# A helical minibinder for a winged helix-turn-helix regulator

A phenylalanine on one of the target's strands offered a flat, greasy surface in a site that also held two arginines and a stretch of largely polar helix. The target was a winged helix-turn-helix transcriptional regulator from a Chloroflexota bacterium, and an 83-residue minibinder met it with two helices. All structures and binding outcomes here were computed, and none was measured.

Target sequence: MQRLHRRRNANVLTDAQVLVASGTFQVLSDPTRLRIIHELLSGPKSVGALAIACDVSASAVSHQLQRLRDLRLVSFTRKGNTLLYELTDDHVGSFCREALYHADHVVTGKGHR

Starting binder sequence: SRRARQAILYDKLREVIFEYLSEKAPELSDADILDVIAEILDEIQQKLEEQPDATAEELFEQLKPEIDAALERVRRRKAAAAQ

Co-folded model of the target and the binder:
């Protein structure tokens, strides 16, 4: 029983895994959400800080952060009465970083590594 | 710049609203308070655009009816979910 269960899990992606991964890519395909996530790679940020860095309104950032929080891609911490947003999963940050690294090579024509 | 000033004012206004809701509705989690604020984001943005020189406290007082209405909607949703 345990042996067969472990074999199936090791060899096959589950439908739930596929749906979560696919949804993550769909969410990250939005340019504003991608910029927000890029800014969060350097640490927790307030809505205002993200709005300045991304050059969009604070309301627009707040709407995107609510969506990202609902999808469990960001969370928040409190520092006094200030809410700072951060990535919930370093893996989301890692593949966004790799995607942006690749995009830089495409745009600049420079070799990577 | 105007965008940067609005962003700073927005952060200050959120802090004022958060403090108010924490005191007025101690049963709400921080996530619930964010849901209250999320319901009025358009109203907040309108005030920021209309009154770029206002203080956060001034904007809060103007928004208080909308904040209170959004709070009651969130409270009703939480009460229904607990049933």

## The binder's two helices

Round 1 combined Y10F and K47R. In the binder's first helix, Tyr10 had rested against target Val47 and Ala58 and hydrogen-bonded to Ser62, while Lys47, in its second, had no lasting contact. The pair was predicted to be helpful and was carried forward. Phe10 lay against Val47, Ala58, Ser59 and Ser62, and binder Arg47 made no regular contact. A purely nonpolar ring may have suited this patch, but neither change was tested alone.

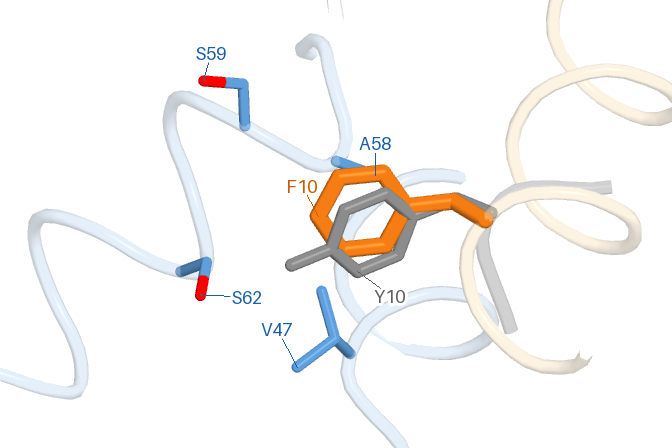
Y10F beside target Val47, Ala58, Ser59 and Ser62, with the old side chain gray, the new one orange and target residues blue. Dashes in these pictures mark polar contacts in a single prediction; the text goes by what most predictions agree on, which may be fewer bonds.

Round 2 tried A31G, where the alanine only grazed target Arg69. It was predicted to be harmless, but was not kept. Glycine grazed the same residue, suggesting that the methyl group contributed little.

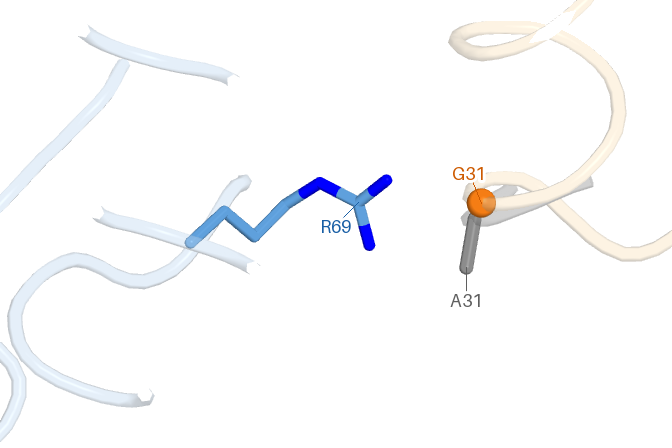
A31G near target Arg69.

## Facing the strands and their surroundings

Round 3 paired E15R with D30E. Binder Glu15 had touched target Asn81 and Leu83, while Asp30 lay against Phe76 and formed a salt bridge with Arg78. The prediction was that this was very harmful. Arg15 retained only Asn81, Glu30 lost the salt bridge, and binder Asp42 lost a hydrogen bond to target His63. Added positive charge near Arg78 or a poorly placed longer acid could have been responsible.

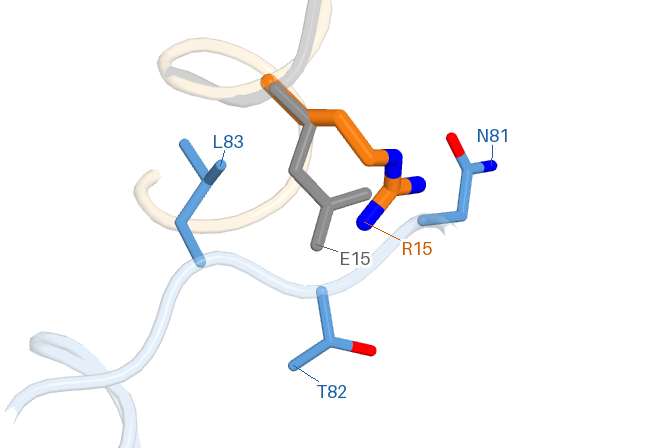
E15R with target Asn81, Thr82 and Leu83.

Round 4 made R3E and L34R. Binder Arg3 had engaged target Asp55 through a salt bridge and Val56 through packing and a backbone hydrogen bond; Leu34 had nestled against Arg69 and Phe76. Together the changes were predicted to be very harmful. The binder could no longer be placed reliably, so its contacts were unknown. Each change plausibly brought like charges together, at Asp55 and Arg69 respectively.

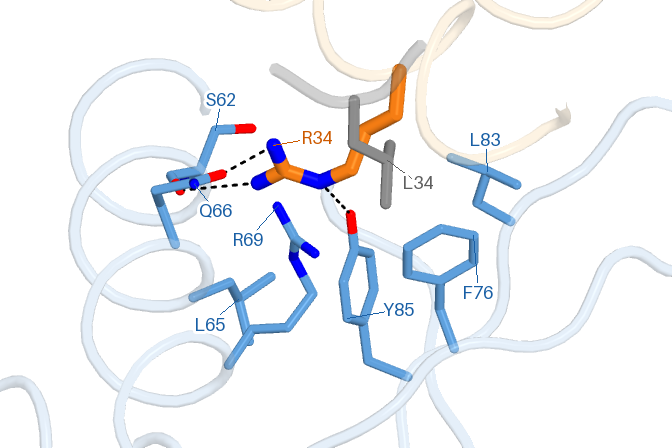
L34R among target residues including Gln66, Arg69, Phe76 and Leu83.

In round 5, E15M replaced the glutamate beside target Asn81 and Leu83. This was predicted to be harmful. Methionine kept both neighbors and added Thr82, and binder Glu19 paired with target Arg78, but the Asp30–Arg78 bridge and binder Phe10's contact with Ser62 disappeared. With gains and losses mixed, the cause was unclear.

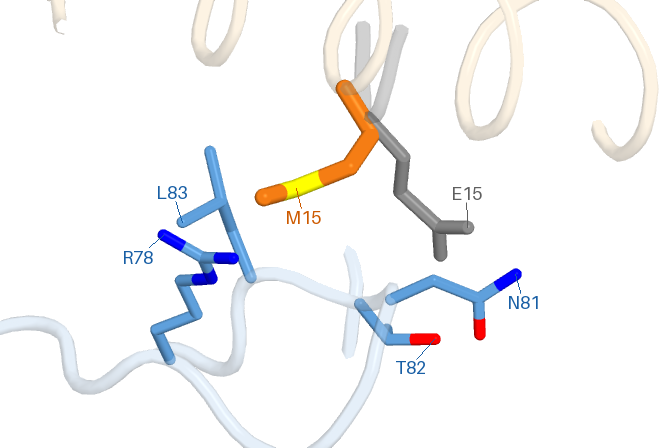
E15M with target Arg78, Asn81, Thr82 and Leu83.

Round 6 changed the same glutamate with E15N and reverted the binder's noncontacting Arg47 with R47K. The combination was predicted to be harmful. Asn15 hydrogen-bonded to the backbone of target Asn81 but left Leu83, and binder Phe10 and Phe18 each lost some packing. The shorter, neutral side chain may have fitted less well, though the reversion could also have mattered.

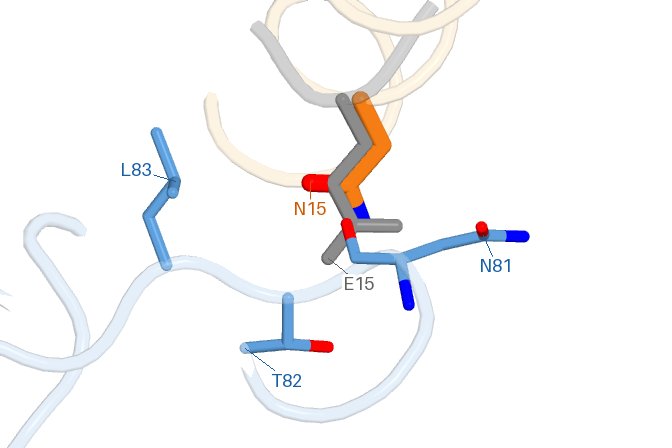
E15N with target Asn81, Thr82 and Leu83.

Round 7 introduced F18E, where the binder's ring had covered target Phe76, Arg78 and Leu83. It was predicted to be very harmful. Glu18 formed a salt bridge with Arg78 and still touched Leu83, but lost Phe76. An exposed ion pair probably could not repay the loss of nonpolar cover.

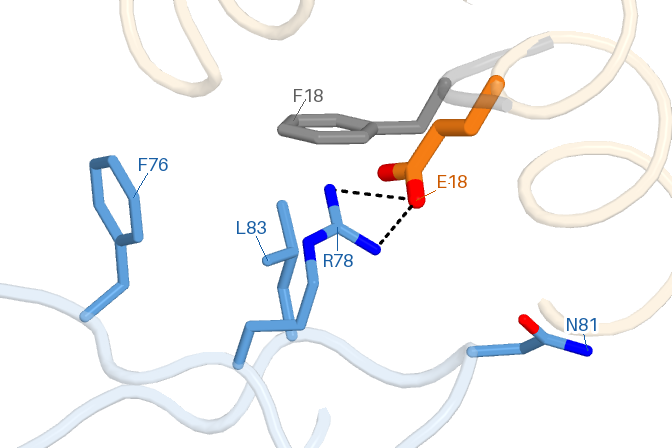
F18E with target Phe76, Arg78, Asn81 and Leu83.

Round 8 tested E19M at a binder position with no persistent target contact. The change was predicted to be harmful. Methionine found no partner either, while binder Arg14 lost its hydrogen bond to target Tyr85 and Phe10 left Ser62. Nothing at position 19 itself explained the result.

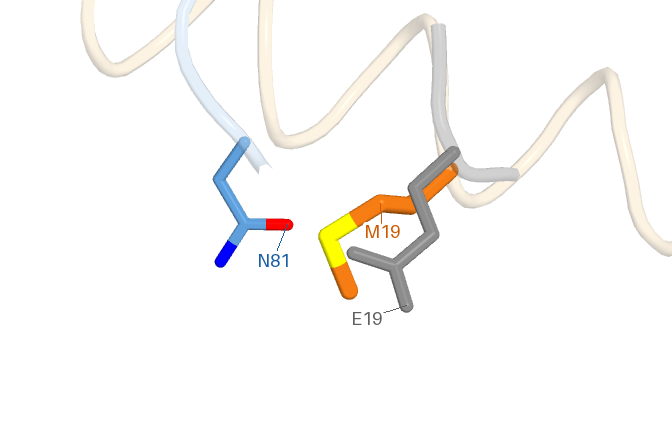
E19M near target Asn81.

Round 9 combined A7S, where alanine sat against target Gly48 and Ile52, with F18L at the ring covering Phe76, Arg78 and Leu83. These were predicted to be harmless and were not adopted. Ser7 kept the same neighbors, and Leu18 touched Arg78, Asn81 and Leu83. Serine was apparently small enough, and leucine greasy enough, to substitute.

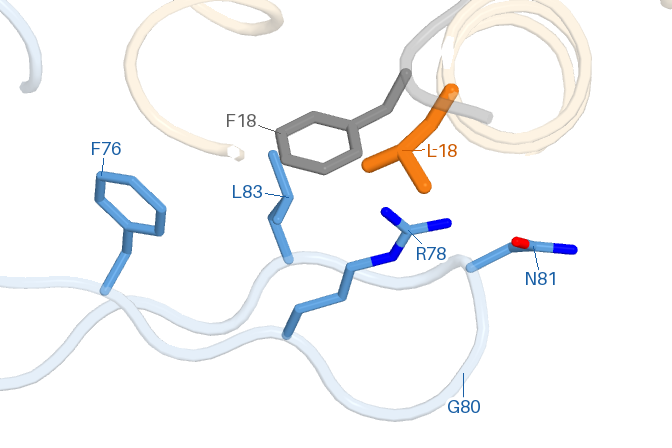
F18L with target residues including Phe76, Arg78, Asn81 and Leu83.

Round 10 shortened the unengaged binder Glu19 with E19A. The change, predicted to be harmless, was not kept. Alanine made no regular contact, so the glutamate seemed dispensable. The Asp30–Arg78 bridge and the Phe10–Ser62 contact vanished here too, which weakened them as explanations for round 5.

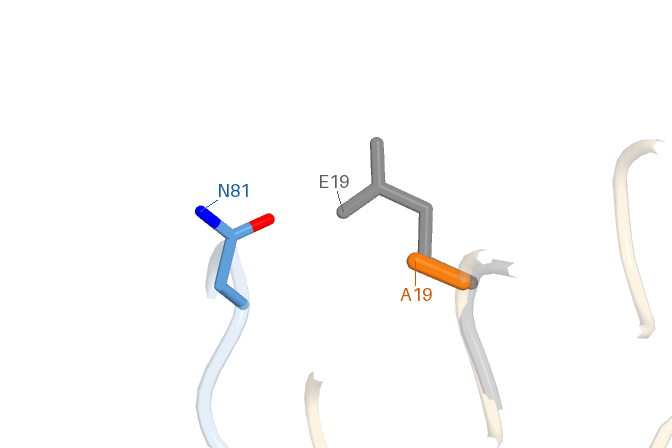
E19A near target Asn81.

## Along the binder's first helix

Round 11 applied R3Y to the arginine that held target Asp55 and Val56. It was predicted to be harmless, leaving the best design so far in place. Tyrosine lay along Asp55, Val56 and Ser57, perhaps making up in packing for the lost salt bridge.

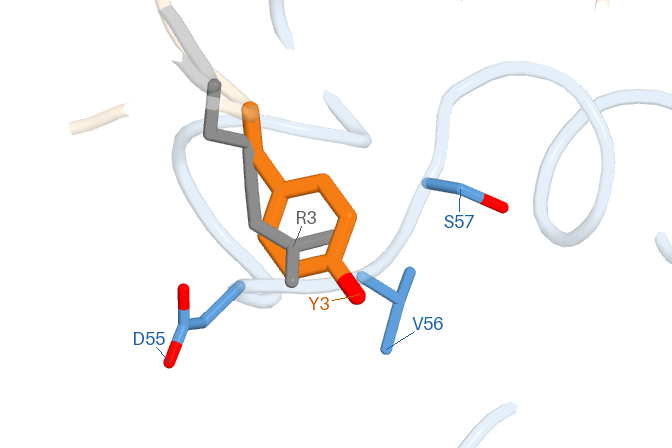
R3Y along target Asp55, Val56 and Ser57.

Round 12 made R14E, where the binder's arginine had touched target Val47 and hydrogen-bonded to Tyr85. This was predicted to be helpful, and it joined Y10F and K47R in the best design so far. Glu14 gave up both partners and leaned on target Leu83. Binder Glu15 gained a hydrogen bond to Thr82, and Ser22 one to Arg78. Similar bonds had appeared in round 9 without benefit, so the gain may instead have come from a more negative binder facing the target's arginines.

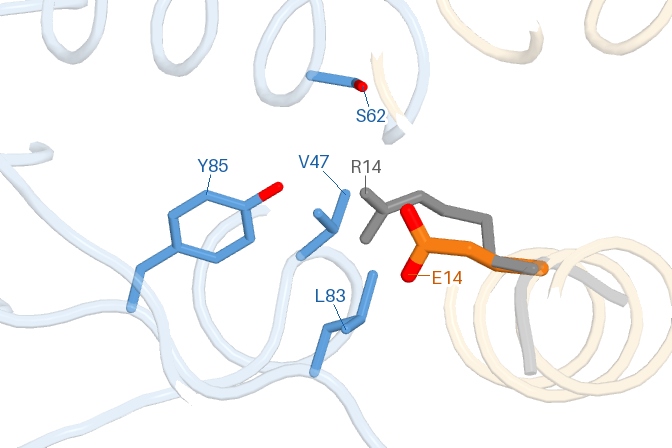
R14E with target Val47, Ser62, Leu83 and Tyr85.

Round 13 added R3I and E15M to that design. Binder Arg3 had been bonded to target Asp55 and touched Val56, while Glu15 touched Asn81 and hydrogen-bonded to Thr82. The pair was predicted to be harmless but was not retained. Ile3 touched only Asp55, and Met15 lay against Asn81, Thr82 and Leu83. Methionine's penalty from round 5 did not recur, possibly because Glu14 now supplied a nearby negative charge.

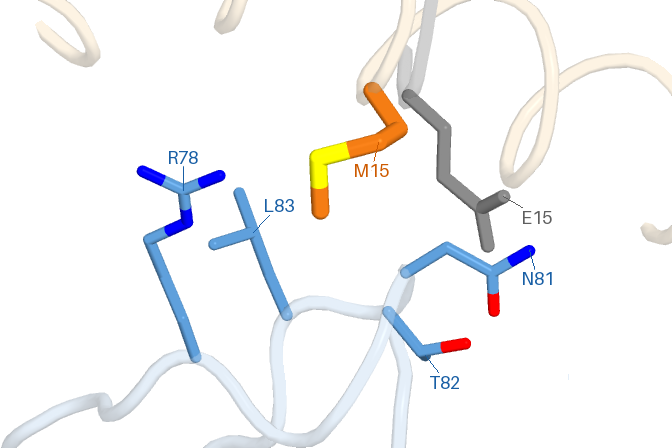
E15M with target Arg78, Asn81, Thr82 and Leu83.

Round 14 tried R3I alone, again removing the bonds to target Asp55. This too was predicted to be harmless and was left out. Isoleucine rested on Asp55 and Val56, further suggesting that this salt bridge was optional.

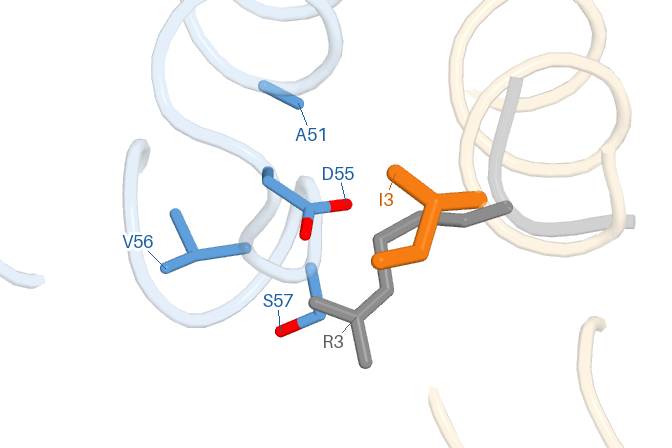
R3I near target Ala51, Asp55, Val56 and Ser57.

## Along the binder's second helix

In round 15, A38Q enlarged an alanine that only brushed target His63 and Gln66. It was predicted to be harmless and was not kept. Glutamine hydrogen-bonded to Ser62 and touched Gln66, but binder Asp35 lost its bonds to target Gln66 and Arg69. The gains and losses may have cancelled.

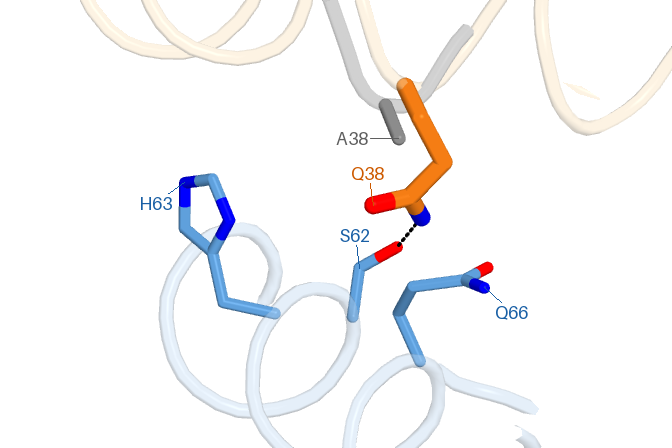
A38Q with target Ser62, His63 and Gln66.

Round 16 revisited A31G, with the alanine now against target Phe76. Once more the change was predicted to be harmless and was not adopted. Glycine's backbone hydrogen-bonded to target Arg69, perhaps offsetting the lost packing.

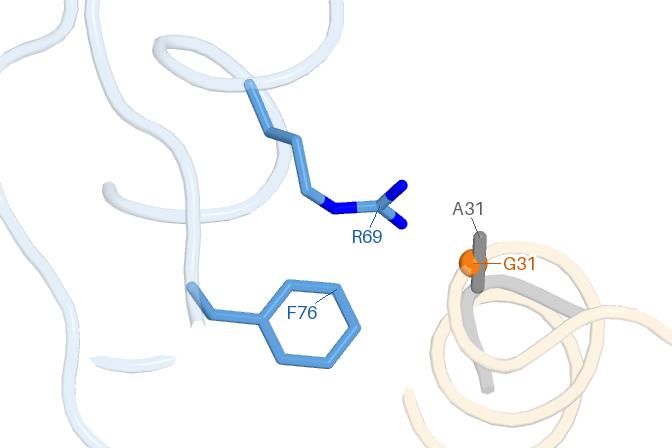
A31G with target Arg69 and Phe76.

## What the target wants

The best design overall came from round 12 and carried Y10F, R14E and K47R. It was predicted to bind far better than the starting design, with a confidently modelled interface.

Final binder sequence: SRRARQAILFDKLEEVIFEYLSEKAPELSDADILDVIAEILDEIQQRLEEQPDATAEELFEQLKPEIDAALERVRRRKAAAAQ

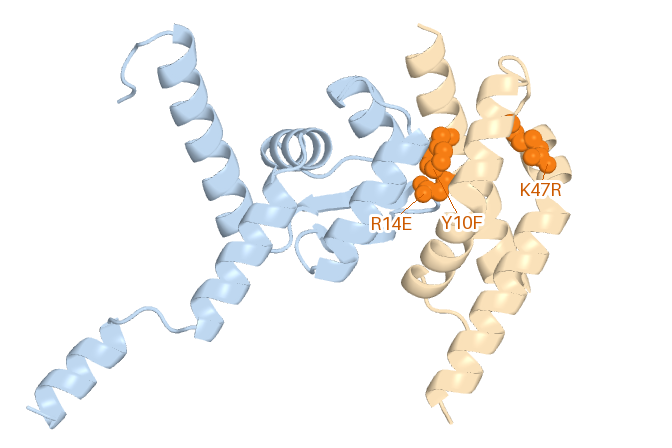
The final complex, with the target pale blue, the binder pale orange and side chains that differ from the start as orange spheres.

The predictions favored nonpolar cover at the core of the interface: phenylalanine or leucine at binder position 18 over target Arg78 and Leu83, and leucine at 34 against Arg69, Phe76 and Leu83. Phenylalanine at 10 suited target Val47 and Ala58, though it arrived together with K47R.

Around this core, they favored glutamate over arginine at binder position 14, and glutamate was the safest choice at 15. Binder Asp30 and Asp35 paired with target Arg78 and Arg69, although each bridge could lapse without predicted cost. Binder Asp11, hydrogen-bonded to target Ser46 and Gly48, and Leu41, against Ser62 and His63, were never varied. Small residues served at binder positions 7 and 31, while positions 3 and 38 tolerated alternatives.

The predictions argued against glutamate at 18 and methionine at 19. They also cautioned against arginine at 15 or 34, asparagine at 15 and glutamate at 3 or 30, though each of these was seen only alongside another change.